# Design review: a helical minibinder against a fasciclin-repeat protein

## The starting design and how it sits

The target is an uncharacterized surface protein from Rhodobacterales containing fasciclin (FAS1) repeats, and the sequence used here may be one domain of it.

Target sequence: MFNRTPLATTLAAAAFSVAGTFANASNIVEIAAGDERFSTLVAAVSAAGLAETLSGPGPFTVYAPVNDAFAALPAGTVETLLKPENKGQLTNILLYHVDDRNLPAAQIPSGSTYFKPVLADKRLCITKSSDGVTIADGTGDVANVIIADIQADNGVIHVIDKVLIPGARPNCH

Starting binder sequence: SEKRRKRLERLRKNEKKEYEKEHKKLEKKLKKAEGKDPKKAERIERQLRINTLLFNKFDDYIDKALSD

The 68-residue binder meets the target with two helices. Helix 1 runs past the target's Glu79, Leu82, Lys83 and Pro84, then on toward Ala47 and Glu52. Helix 2 begins its contacts at an acidic patch formed by the target's Glu30 and Asp153. It then lays the binder's Ile50, Leu53, Leu54, Phe58 and Tyr61 along a surface rich in small side chains, including the target's Val29, Ala33, Thr40, Val42, Ala43 and Ser46.

All structures and effects described here are computed predictions, and none has been confirmed by experiment. Each mutant is made from the running best, initially the starting design, and is compared with it.

## The nonpolar face of helix 2 and its helix 1 neighbours

The first mutant, F58M in helix 2, is far less likely to bind, by the model. The binder's Phe58 rests against the target's Ala43 and Leu82, and with methionine there the complex has no reliable predicted arrangement. Methionine is also hydrophobic, but a slim, flexible chain probably cannot cover this surface as a broad ring does.

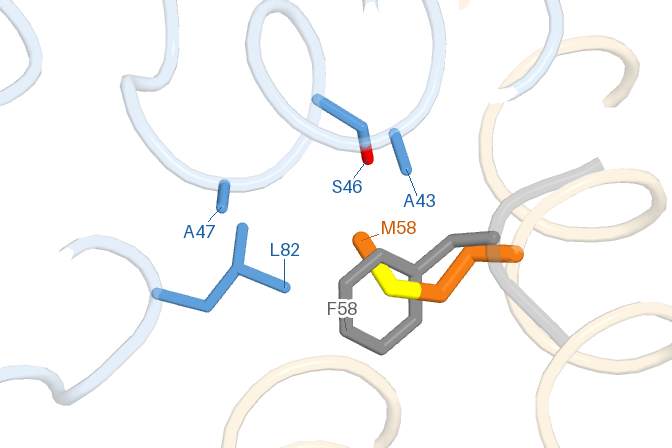
F58M overlaid on the earlier pose near the target's Ala43 and Leu82, with the old side chain gray, the new one orange and target residues blue. In every panel, a dashed line is a polar contact in that particular model; the text follows the consensus of the predictions, so the two can differ.

Combining R7K in helix 1 with L54Y in helix 2 makes binding much less likely in the model. The binder's Arg7 forms a salt bridge with the target's Glu79, while Leu54 nestles among the target's Val29, Val42, Ser46 and Ala51. The mutant cannot be placed with confidence. Lysine keeps the positive charge, whereas tyrosine brings a large ring into a close-fitting site. Crowding is therefore plausible, but the two effects cannot be separated.

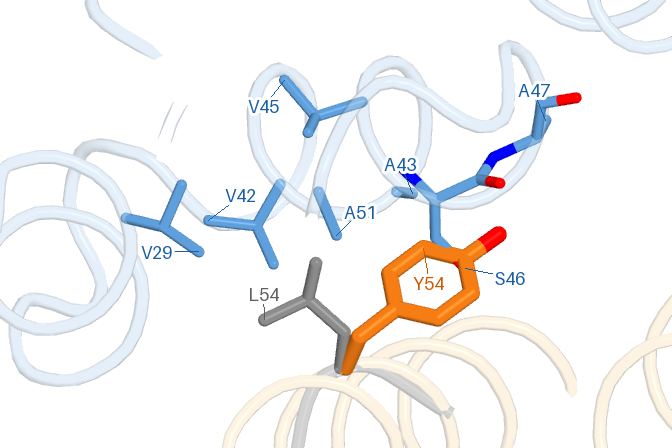
L54Y overlaid on the earlier pose among the target's Val29, Val42, Ser46 and Ala51.

With E15N in helix 1, the modelled likelihood of binding drops sharply. The binder's Glu15 lies against the target's Ala47, and the asparagine version finds no convincing position on the target. Asparagine is shorter, uncharged and less favorable in a helix, and any of these could matter. The modest contact alone does not explain so large a loss.

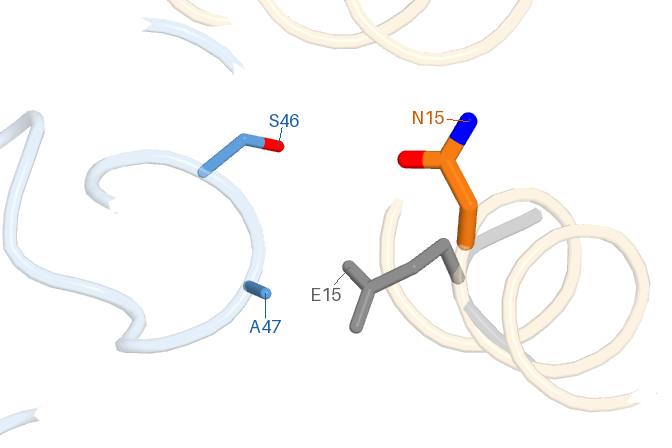
E15N overlaid on the earlier pose beside the target's Ser46 and Ala47.

## The margins of the interface

E42V, in helix 2, leaves the binder about as likely to bind as before, by the model. Neither the glutamate nor the valine keeps a consistent contact with the target, which suggests that the new hydrophobic group has little to bury itself against. The starting design remains the running best.

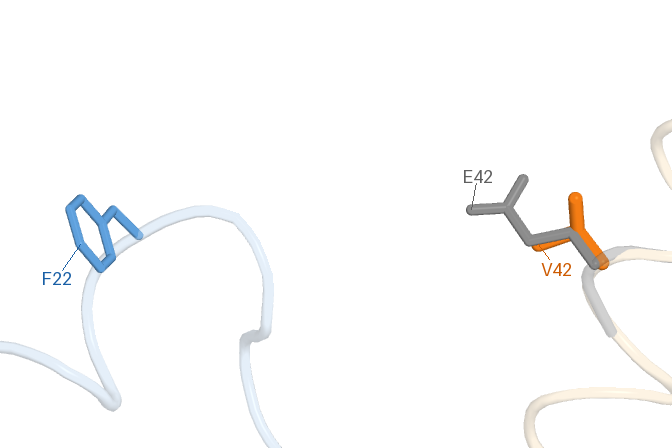
E42V shown with the target's Phe22.

The mutant carrying H23Q in helix 1 and Q47L in helix 2 is far more likely to bind, according to the model. Binder position 23 has no lasting contact with the target as either histidine or glutamine. Position 47 leans on the target's Glu52 both before and after. Leucine may suit the nonpolar stem of that glutamate, and it is a good helix former. The contacts hardly change, however, so they do not account for the gain, and neither substitution can be credited alone. Both are carried forward in the new running best.

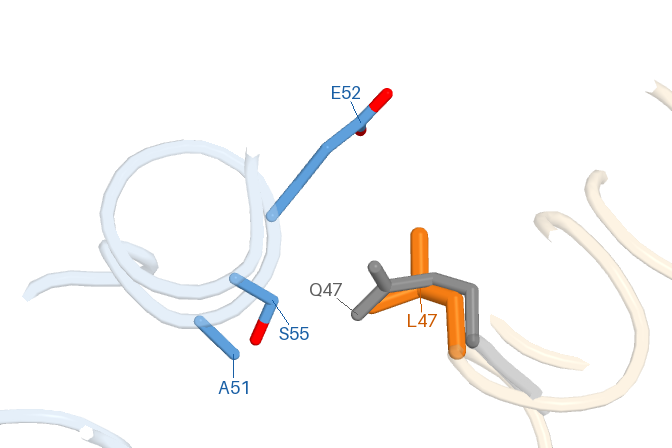
Q47L beside the target's Ala51, Glu52 and Ser55.

R49V in helix 2 leaves the binder much less likely to bind in the prediction. The binder's Arg49 has no regular partner on the target, yet the valine mutant loses its well-defined placement, so direct contacts offer no explanation. Valine branches close to the backbone and may unsettle this stretch of helix. Removing a positive charge near an acidic part of the target could also contribute.

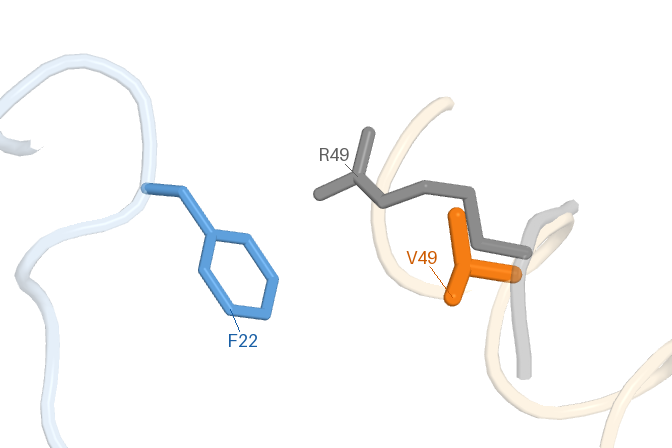
R49V overlaid on the earlier pose with the target's Phe22.

## The charged and aromatic contacts of helix 2

The model rates K57M as far less likely to bind. In the running best, the binder's Lys57 lies along the target's Val42, and in the starting design it also forms a salt bridge with the target's Glu36. Methionine could imitate the hydrocarbon stem of lysine but not its charged tip, and the mutant has no dependable binding geometry. The charge probably matters, even though the bridge does not appear in every structure.

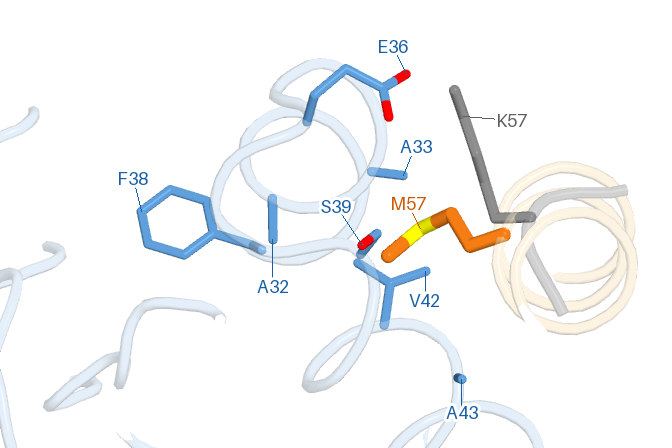
K57M overlaid on the earlier pose near the target's Glu36 and Val42.

Next come F58L and Y61H together, and the predicted chance of binding falls steeply. The binder's Phe58 and Tyr61 sit about a turn apart and share the target's Ala43 and Leu82, with Tyr61 also reaching Thr40. The model cannot settle on a complex for this mutant. Both replacements are smaller, and histidine is more polar, so the pair probably leaves this patch poorly covered. How much each contributes is unknown.

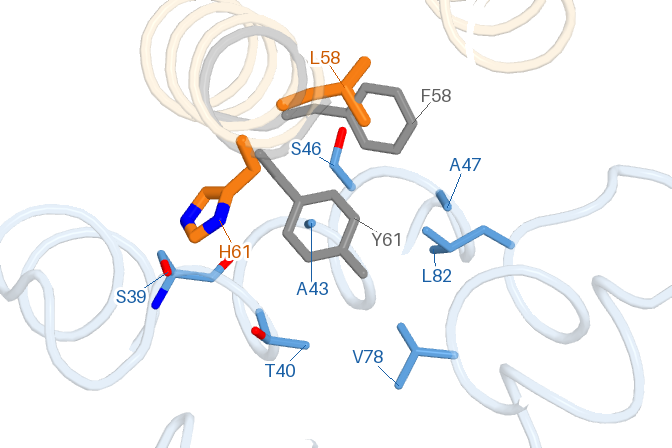
F58L and Y61H overlaid on the earlier pose near the target's Thr40, Ala43 and Leu82.

R46F is also far less likely to bind, by the model. The binder's Arg46 forms salt bridges with the target's Glu30 and Asp153, hydrogen-bonds to the backbone of Ala25 and touches Asn27. Phenylalanine has comparable bulk but neither a charge nor a side-chain hydrogen-bond donor, and no trustworthy pose emerges. This acidic site appears to need the polar chemistry that arginine supplies.

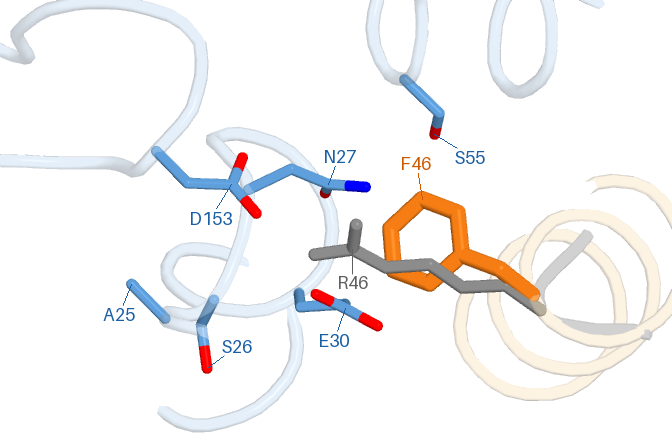
R46F overlaid on the earlier pose among the target's Ala25, Asn27, Glu30 and Asp153.

## Around the target's Leu82 and the neighbouring helical surface

R7L in helix 1 gives a mutant that is more likely to bind, by the model. The binder's Arg7 salt bridge to the target's Glu79 disappears, and Leu7 instead settles against the target's Lys83. Leucine can cover the hydrocarbon part of that lysine without bringing another positive charge near it. Exposed salt bridges often contribute little because water competes for both partners, and the binder's Arg4 is still available to pair with Glu79. R7L joins the running best.

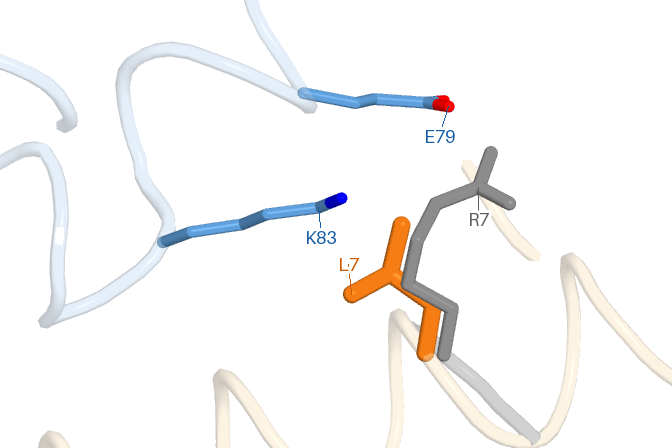
R7L beside the target's Glu79 and Lys83.

When L11Y in helix 1 is paired with I50L in helix 2, the model finds binding much less likely. The binder's Leu11 fits against the target's Leu82 and Lys83, and Ile50 rests on the target's Glu30. The mutant's placement is too uncertain to assign new contacts. Tyrosine may be too bulky at position 11, or moving the branch point at position 50 may spoil the fit there. This mutant cannot distinguish the two.

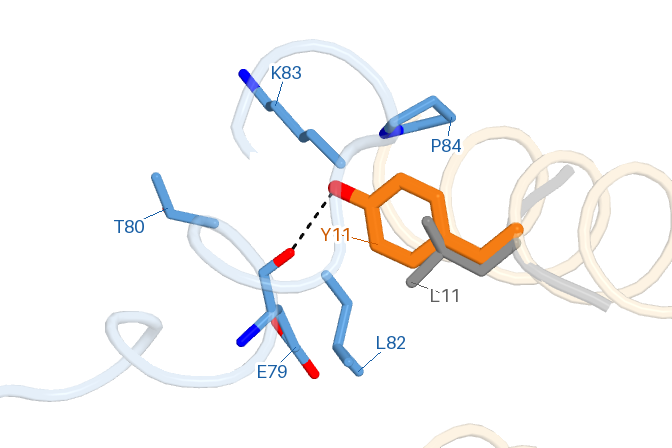
L11Y near the target's Leu82, Lys83 and Pro84.

For F58N, the computed likelihood of binding is far lower. A small polar amide replaces the ring that covers the target's Ala43 and Leu82, and again no credible complex is predicted. Those target side chains offer asparagine no hydrogen-bond partner. Taken with the methionine mutant and the leucine-containing pair, this suggests that binder position 58 needs a broad nonpolar surface.

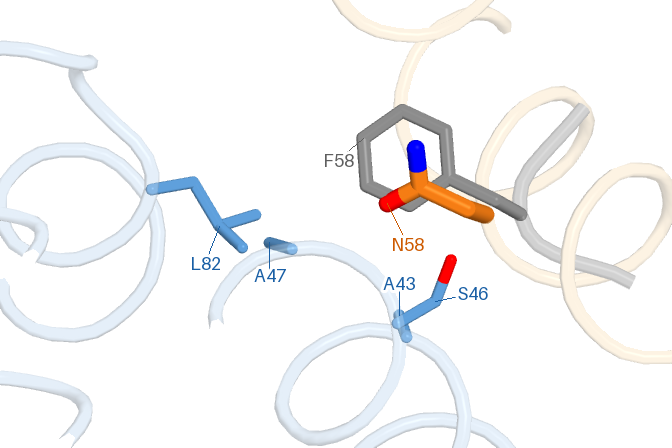
F58N near the target's Ala43 and Leu82.

I50M with L54Y, both in helix 2, yields a binder much less likely to bind in the model. The substitutions alter the binder's contact with the target's Glu30 and its fit among Val29, Val42, Ser46 and Ala51, and the resulting arrangement is unresolved. Both mutants containing L54Y fare badly, which is consistent with a site too tight for tyrosine. Each carries another substitution, though, so the case remains circumstantial.

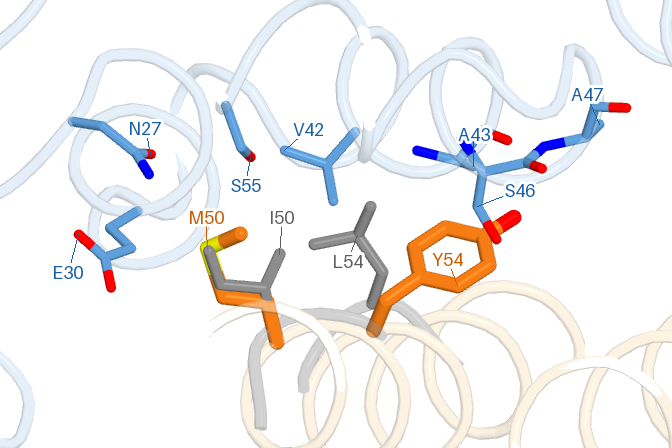
I50M and L54Y overlaid on the earlier pose near the target's Glu30, Val42 and Ser46.

Y61W, toward the end of helix 2, makes the design more likely to bind, according to the model. The binder's Tyr61 touches the target's Thr40, Ala43 and Leu82. Trp61 keeps these contacts, extends to Val78 and Glu79, and adds a hydrogen bond to Thr40. The larger ring system appears to fill available room between two target helices while finding a polar partner. This mutant becomes the running best.

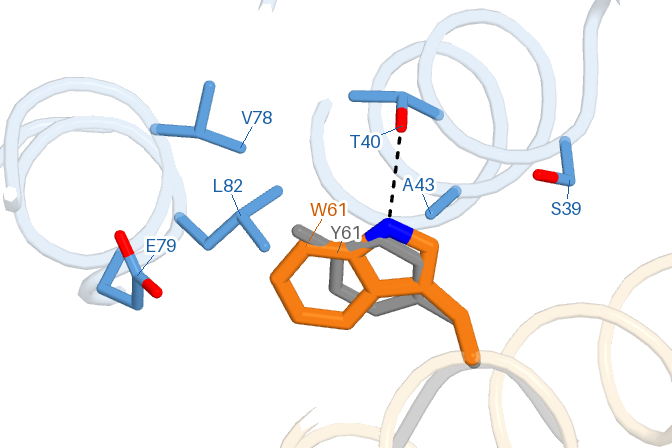
Y61W among the target's Thr40, Ala43, Val78, Glu79 and Leu82.

A mutant combining E15N with W61Y is far less likely to bind, by the model. In the running best, the binder's Glu15 touches and hydrogen-bonds to the target's Ser46, which Asn15 only grazes. Tyr61 gives up the hydrogen bond to the target's Thr40 and the reach to Val78 and Glu79. The binder's unchanged Leu54 also loses contact with the target's Val42. Both substitutions probably contribute, since E15N alone was harmful earlier and W61Y undoes a gain.

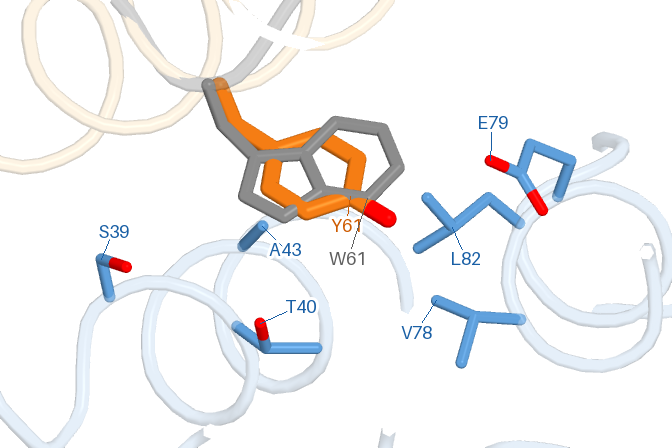
W61Y among the target's Thr40, Ala43, Val78, Glu79 and Leu82.

L54A cuts the predicted likelihood of binding severely. The binder's Leu54 spans the target's Val29, Val42, Ser46 and Ala51, and with alanine the model no longer places the binder reliably. Alanine suits a helix well, so lost packing is the likelier cause: a methyl group would leave much of this hollow empty.

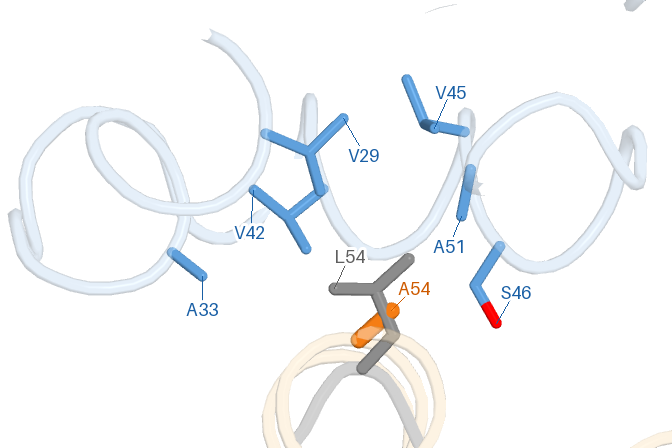
L54A among the target's Val29, Val42, Ser46 and Ala51.

## The resulting complex and what the target wants

The best design overall carries R7L, H23Q, Q47L and Y61W. By the model, it is far more likely to bind than the starting design, and its interface is predicted with confidence.

Final binder sequence: SEKRRKLLERLRKNEKKEYEKEQKKLEKKLKKAEGKDPKKAERIERLLRINTLLFNKFDDWIDKALSD

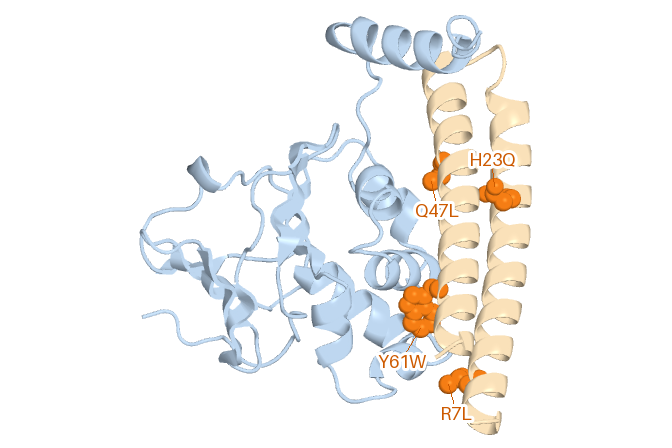
The whole final complex, with the target pale blue, the binder pale orange and side chains that differ from the start shown as orange spheres.

The predictions favor a closely fitted nonpolar face on the binder's helix 2. It needs a medium-sized side chain such as Leu54 among the target's Val29, Val42, Ser46 and Ala51, a broad ring such as Phe58 over Ala43 and Leu82, and the larger Trp61 reaching from Thr40 to Val78. Along that face, they favor positive charges, with the binder's Arg46 at the target's Glu30 and Asp153 and its Lys57 near Glu36.

On helix 1, the model prefers leucine to arginine at position 7, against the target's Lys83, and glutamate to asparagine at position 15, beside Ser46. The binder's Gln23 and Leu47 are supported only as a pair, and its Leu11 and Ile50 are sensible to keep, although neither was changed alone.

The predictions argue against shrinking binder positions 54, 58 or 61, against swapping the charges at 46 or 57 for hydrophobic groups, and more tentatively against tyrosine at 54. They also favor keeping the binder's Arg49 over valine, even though it makes no consistent contact with the target.